# Shaping a nanobody interface against a Rhodococcus ASCH domain

Target, from a Rhodococcus ASCH domain-containing protein: MIIEVTEKIVRVRESDDLKRLHAEFSAVPPSAVAANVLVTSGLASAVEGDHILVSASALRELAGQSATTQDWSDSYQKMIDYAAGKGWYNPAADTIRVHIEVATTHHSE

Starting nanobody (VHH): QVQLQESGGGLVQTGGSLRLSCKASGRDLGQYRIAWSRQAPGKQREFVASIPWSSGSIYYSGSVKGRFTVSRDNAKETVYLQMNDLKPEDSAVYYCAAGRFSLDGGISELTFYWGRGTQVTVSS

Here is the predicted structure of the unmutated complex.
């Protein structure tokens, strides 16, 4: 699962791939405009260095709209349980620590 | 496309209340989620609350939960932010934004459109 953030759009690609989760921006740290798009979407409160804190409920709602796998919601919960075992899930805040990456090979060929 | 107009900002004392309005005009509003964000001078923009135009979850930031309520009136094409127990740290420009949801090629996508903002100032 890939959270893509631009200066206008938030997209969730590969919603059925619950074995990985990261976010992609055009630059790290993200531009102020891209950070504003992310924050306004409600998916995350802020960018914290090389990661974001993603609302597990907000991501489930958005990614679930494009999910095609049967029992996706249960499989999503298993992804959350895995993140909790790694210390990436904060149950009090309902947030997942998600690594951000640069989409460096985004286009130009 | 959607156009957004915020209103209802102003000066209020600590502990007071204020209601912001976001008038949304456009087609297919049912595909939109309306969000409130705010930005104080020299600070990053922060999420406040969001509400879907149709079905879906309402979200609040931790800093406003229990004090602010987002609601909508579909007949008036308006989203409201009721702000109670206001504090000086709530002083900011408040923006409404619309995220248009689409399933383009089976990919969940939100495309954002922004209002011009309305100033809220909370005096001590």
């Amino acid at each position: 699962m890939i959270i893509e953030v631009t200066e206008k759009i938030v997209r969730v690609r590969e919603s059925d791939d619950l074995k990985r989760l990261h976010a992609e921006f055009s630059a790290v740290p993200p531009s102020a405009v891209a950070a504003n798009v992310l924050v306004t979407s409600g998916l995350a409160s802020a960018v914290e260095g090389d990661h974001i804190l993603v609302s597990a409920s907000a991501l489930r709602e958005l990614a679930g709209q494009s999910a095609t796998t049967q029992d996706w919601s249960d499989s999503y919960q298993k992804m959350i349980d895995y993140a909790a075992g790694k210390g990436w899930y904060n149950p009090a805040a309902d947030t997942i620590r998600v690594h951000i990456e640069v989409a460096t090979t985004h286009h130009s060929e | 496309q959607v156009q957004l107009q915020e209103s209802g900002g102003g000066l209020v004392q600590t502990g007071g209340s204020l209601r912001l309005s976001c008038k949304a005009s456009g087609r297919d509003l049912g595909q939109y989620r309306i969000a409130w964000s705010r930005q104080a001078p020299g600070k990053q923009r922060e999420f406040v609350a969001s509400i879907p135009w149709s079905s879906g979850s309402i979200y609040y930031s931790g800093s406003v939960k229990g004090r602010f309520t987002v609601s909508r009136d579909n007949a008036k094409e308006t989203v409201y932010l009721q702000m109670n127990d206001l504090k000086p740290e709530d002083s900011a420009v408040y923006y409404c934004a619309a995220g248009r949801f689409s399933l383009d090629g089976g990919i969940s996508e939100l495309t954002f459109y922004w209002g011009r903002g309305t100033q809220v100032t909370v005096s001590s």

The site combines a strand edge (target Ile9 to Arg13) with helical patches around target Thr40 and Leu62. The nanobody's CDR3 loop pairs with the strand through backbone hydrogen bonds and lays side chains against both patches. Framework residues also cover the first patch, while CDR1 and CDR2 reach target Glu61 in the second.

Residues are numbered sequentially along each chain, not by an antibody scheme. All structures are modelled, and every binding outcome is a prediction drawn from them rather than a measurement. Each step changes the template, the best design so far.

## CDR3 and its CDR2 neighbours

Step 1 combines Tyr59Phe, Leu103Asn, Gly106Thr and Leu110Thr, and predicted affinity is far lower. The variant cannot be placed reliably, so only the old contacts offer clues. Phenylalanine lacks the hydroxyl with which CDR2 Tyr59 bonds to target Glu61. In CDR3, polar residues replace leucines that cover target Leu62, Gln65 and Ser66. Any of these losses could matter.

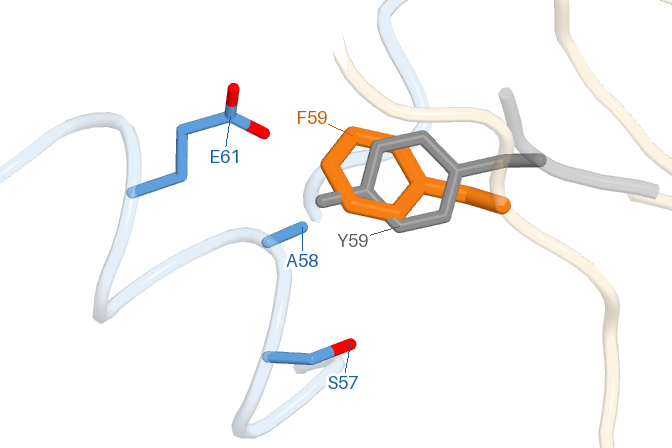
Tyr59Phe near target Ser57, Ala58 and Glu61, with the old side chain gray, the new one orange and target residues blue. The close-ups each come from a single predicted structure, whose polar contacts are dashed; a bond that most other predictions lack is treated as absent in the text.

Step 2 makes Phe101Tyr alone, which ranks worse. Both rings lie against target Leu62 and Gln65, so the contacts do not explain the cost of the added hydroxyl.

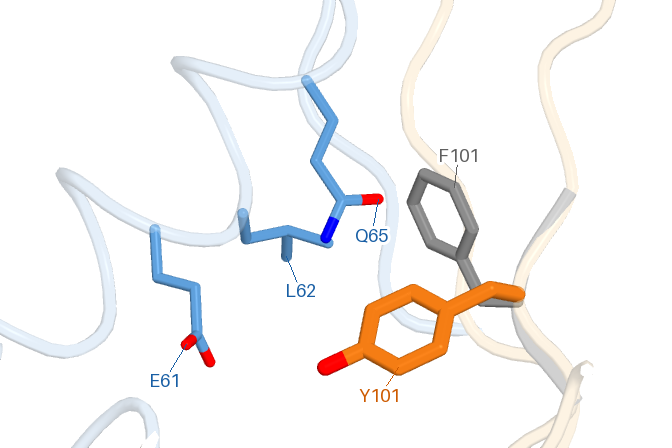
Phe101Tyr beside target Glu61, Leu62 and Gln65.

In step 3, Thr111Met is expected to reduce affinity sharply. Binder Thr111 rests on target Lys8 and Ile9, whereas the variant finds no dependable binding position. Threonine's β-branched side chain favors an extended backbone, so it may help hold the strand pairing in shape.

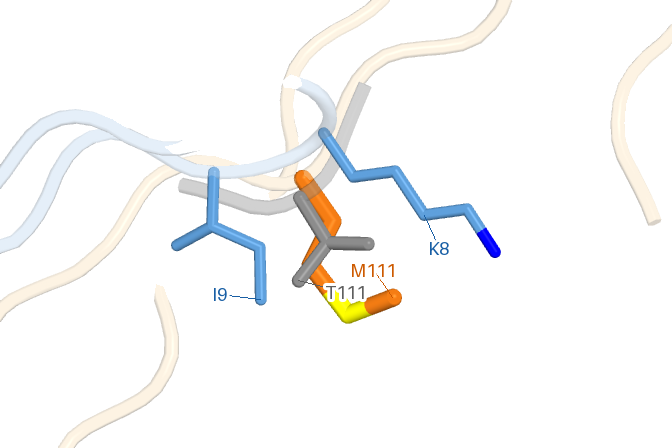
Thr111Met beside target Lys8 and Ile9.

## Along the strand edge

Step 4 introduces Asp28Asn, Leu103Ala, Ser108Ala and Leu110Ile, and ranks about the same, leaving the template in place. Binder Ala103 largely withdraws from target Gln65 and Ser66, and Ala108 loses serine's hydrogen bonds to target Leu62 and Ser66. Positions 108 and 110 still pair with the backbone of target Val12 and Val10, while position 28 makes no lasting contact. The serine hydroxyl seems dispensable, unless another change compensates.

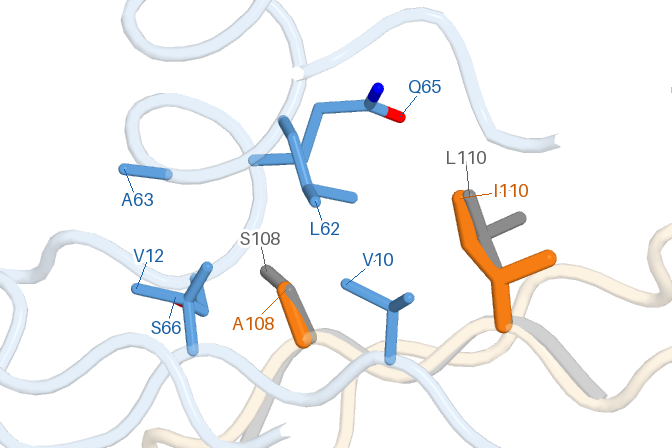
Ser108Ala and Leu110Ile among target Val10, Val12, Leu62 and Ser66.

With Gly56Ile, Ala97Pro, Gly106Leu and Glu109Leu, step 5 gives a much poorer predicted binder. No trustworthy complex emerges. Leucine cannot replace the salt bridge from binder Glu109 to target Arg11, and proline may distort the base of CDR3, but these effects cannot be separated from the loss of the glycines.

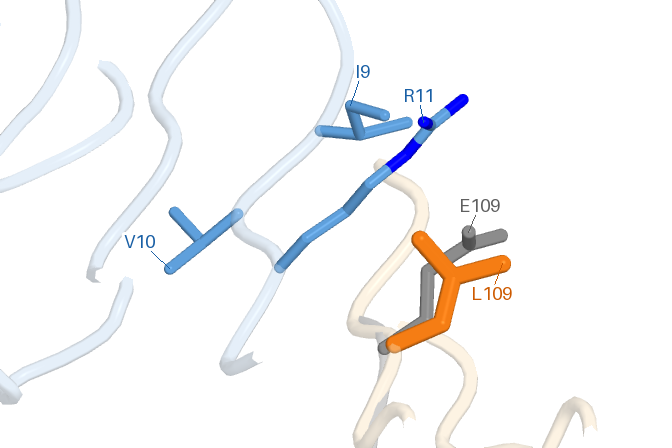
Glu109Leu beside target Ile9, Val10 and Arg11.

Step 6 brings Ser57Thr, Phe101Tyr, Ser108Val and Leu110Ile, and the modelled interaction gets stronger. All four enter the template. Binder Val108 keeps the backbone bond to target Val12 and trades serine's polar bonds for packing against target Leu62, Gln65 and Ser66. Binder Gly106 gains a bond to target Ser66, while binder Arg33 and position 57 lose their links to target Glu61.

Valine and isoleucine both suit a strand beside a nonpolar surface, which may explain the gain. Still, no single change earns the credit: Tyr101 ranks worse alone, and Ile110 also appears in the neutral step 4.

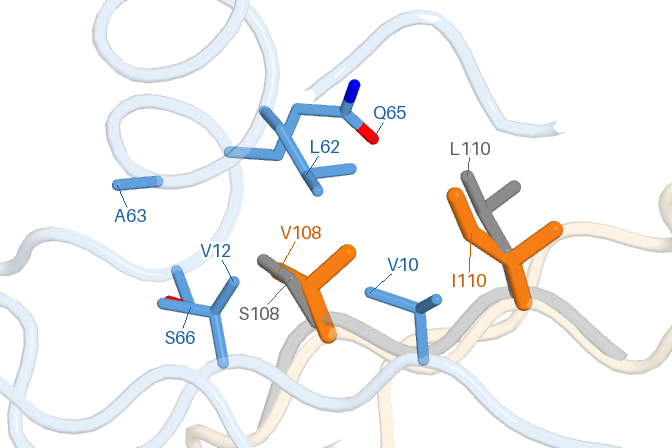
Ser108Val and Leu110Ile among target Val10, Val12, Leu62 and Gln65.

## Between the helical patches

Step 7, Gly99Leu, is expected to enhance affinity and is carried forward. Glycine at this CDR3 position makes no lasting contact, and leucine only grazes target Thr40 and Ser41. Elsewhere, binder Ile110 now meets the side of target Val10 and binder Phe112 reaches target Ile9, although the Gly106 bond disappears. The benefit may be indirect, with leucine bracing the loop.

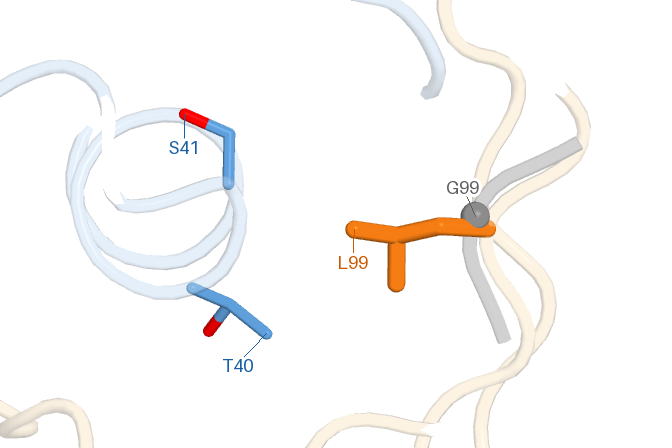
Gly99Leu near target Thr40 and Ser41.

Step 8 combines Tyr59Asn, Ile107Met, Val108Glu and Phe112Glu, and ranks far worse. Its placement is uncertain. In the template, Phe112 nestles among target Val10, Val37, Thr40 and their neighbours, and Val108 leans on target Leu62. Burying carboxylates in these largely nonpolar surroundings is probably costly, though the other changes may contribute.

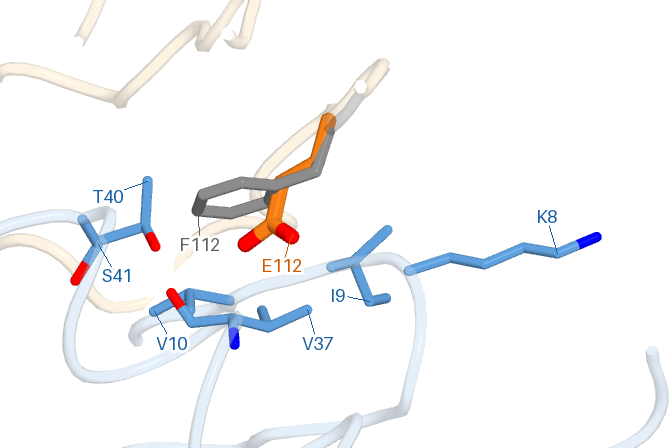
Phe112Glu, overlaid on the template's pose, among target Lys8, Val10, Val37 and Thr40.

After Leu99Arg, Tyr101Leu, Ile107Gly and Val108Ile in step 9, the modelled interaction gets much weaker. Binder Arg99 bonds to the backbone of target Ser41, binder Asp104 gains a salt bridge to target Arg11, and positions 101 and 108 still touch target Leu62. Gly107, however, gives up isoleucine's packing along target Arg11 and Arg13 and may loosen the strand. New polar contacts do not guarantee a better prediction.

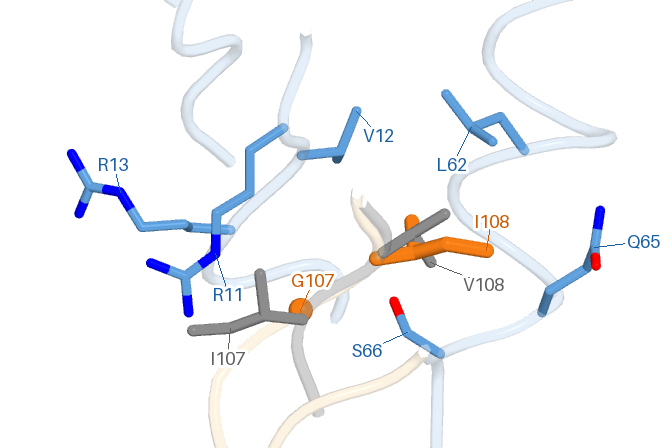
Val108Ile and Ile107Gly near target Arg11, Val12, Arg13 and Leu62.

## The CDR3 tip and CDR2

Step 10 makes Gly106His, and predicted affinity is essentially unchanged. The histidine adds a backbone hydrogen bond to target Ser66, and binder Val108 gains contact with target Gln65 as binder Phe112 leaves target Ile9. These shifts may offset one another. The template keeps glycine.

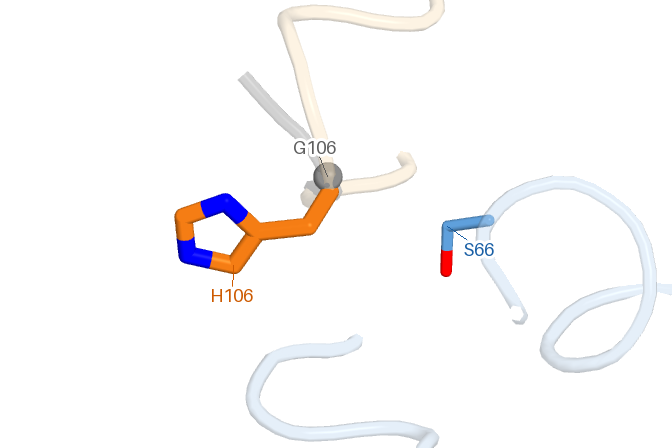
Gly106His beside target Ser66.

Ser55Gly, in step 11, ranks about level with the template and is not retained. Neither residue at this CDR2 position engages the target consistently.

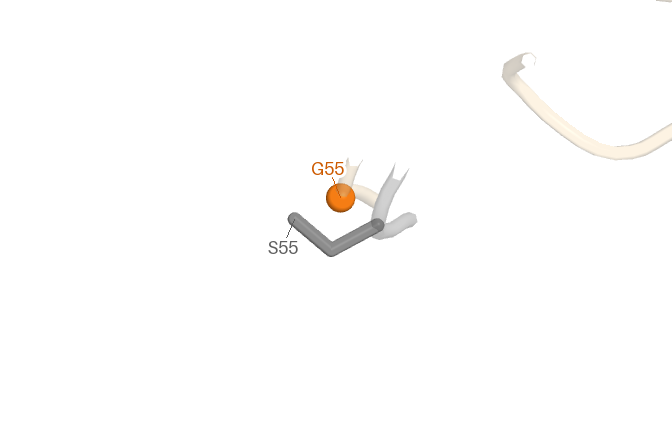
Ser55Gly, with no target residue close enough to show.

Step 12 introduces Tyr59Val, Ala97Asp, Gly106Gln and Ile110Ser, giving a far poorer predicted binder. No reliable arrangement is found. Serine offers little of the nonpolar surface that binder Ile110 presents to target Val10 and Leu62, and valine cannot make tyrosine's bond to target Glu61. Asp97 would also put a charge near target Thr40. Each is a plausible cause.

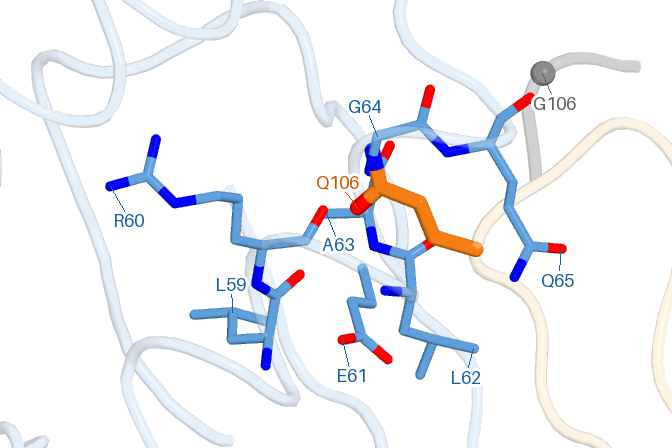
Gly106Gln, overlaid on the template's pose, with target Leu59 through Gln65.

## CDR3 around target Ser66

Step 13 combines Asp28Asn, Gln31Leu, Leu103Ile and Gly105Pro, and predicted affinity is higher. This variant becomes the template. The CDR1 changes at 28 and 31 make no stable target contact. Binder Ile103 covers target Gln65 as well as Ser66, while Pro105 only brushes target Ser66 and Thr68.

The unchanged Gly106 now bonds to the backbone of target Glu14 and Ser15, extending the pairing, although the packing gained in step 7 is lost. Proline may fix the loop in a suitable shape, but it is not tested alone.

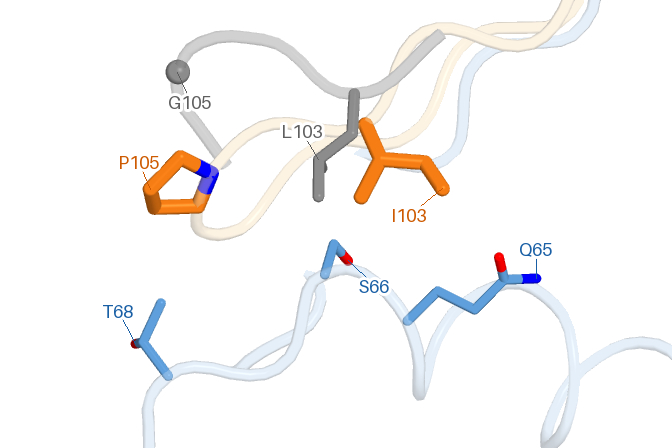
Leu103Ile and Gly105Pro near target Gln65, Ser66 and Thr68.

Step 14 makes Gly106Gln alone, which is expected to leave affinity much as it is, so glycine stays. The backbone bonds persist, and glutamine adds contact with target Asp16. As in step 10, this position seems to work mainly through its backbone.

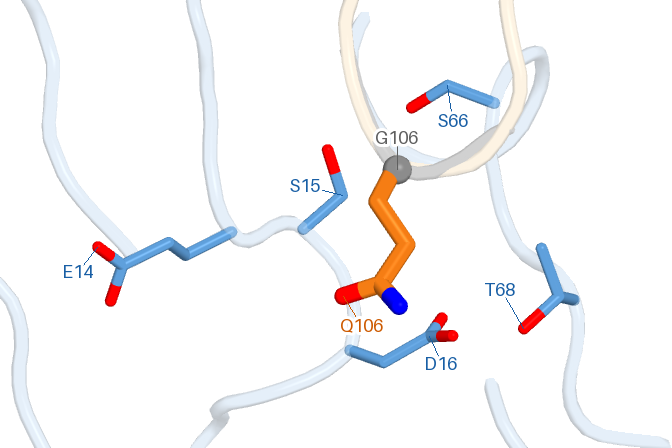
Gly106Gln beside target Glu14, Ser15, Asp16 and Ser66.

In step 15, Ala35Leu, Leu99Ser, Gly106Thr and Ile107Asp together rank far worse. Binder Thr106 preserves the backbone bonds, and Leu35, like alanine, only skims target Thr40. Asp107 gains hydrogen bonds but no longer covers target Arg11, and Ser99 removes the leucine favored in step 7. Binder Tyr59 and Phe112 also lose their side-chain contacts with target Glu61 and Val10, respectively, so the cost may be spread widely.

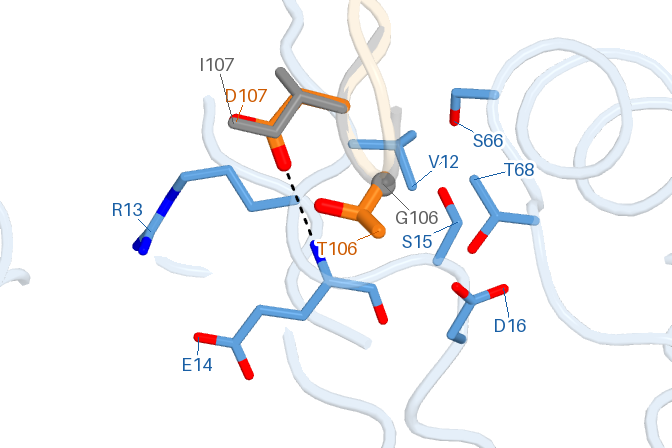
Gly106Thr and Ile107Asp near target Arg13, Glu14, Asp16 and Ser66.

Step 16 brings Thr57Ser, Tyr101Leu, Ile103Leu and Val108Pro, and predicted affinity is much lower. The nanobody shifts, gaining contacts with target Asn36 and Thr40 while positions 101 and 103 retreat from the other helix. The bonds to target Glu61 and the backbone pairing with target Glu14 and Ser15 are lost. Binder Pro108 still bonds to target Val12, but its ring and missing amide hydrogen may strain the strand.

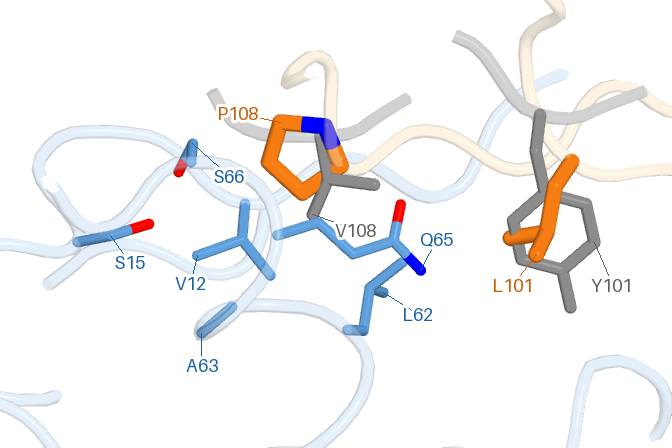
Val108Pro and Tyr101Leu near target Val12, Leu62, Gln65 and Ser66.

## The whole interface

The best design comes from step 13 and is a far better predicted binder than the start, with a confidently modelled interface. It carries Asp28Asn, Gln31Leu, Ser57Thr, Gly99Leu, Phe101Tyr, Leu103Ile, Gly105Pro, Ser108Val and Leu110Ile.

Final nanobody: QVQLQESGGGLVQTGGSLRLSCKASGRNLGLYRIAWSRQAPGKQREFVASIPWSSGTIYYSGSVKGRFTVSRDNAKETVYLQMNDLKPEDSAVYYCAALRYSIDPGIVEITFYWGRGTQVTVSS

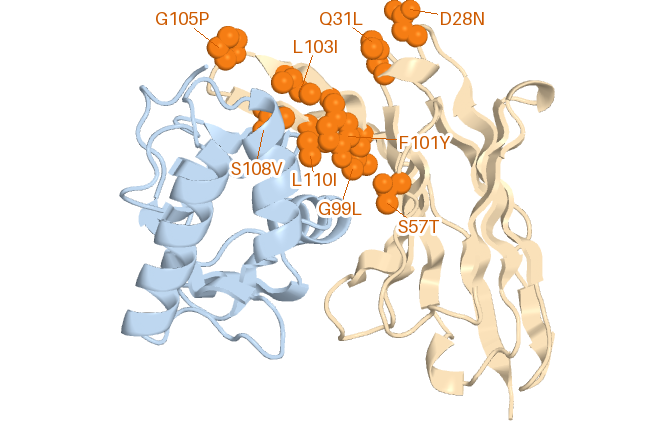
The final complex, with the target pale blue, the binder pale orange and side chains that differ from the start as orange spheres.

The predictions favor a CDR3 whose backbone, at positions 106, 108, 110 and 112, pairs along target Lys8 to Ser15. The preferred side chains are β-branched and nonpolar at 107, 108 and 110, with threonine at 111 and glutamate at 109 facing target Arg11. Aromatic binder residues Phe112 and Trp114 cover the patch around target Thr40, while binder Tyr59 supplies a hydroxyl for target Glu61. Leucine is favored over glycine at 99, the only gain traced to a single change. Tyr101, Ile103 and Pro105 are supported only in combination.

Binder positions 55 and 106 tolerate the single changes tried. The predictions disfavor methionine at 111, along with combinations that put charge at 107, 108 or 112, strip nonpolar bulk from 107 or 110, remove the acid at 109, or place proline within the paired strand.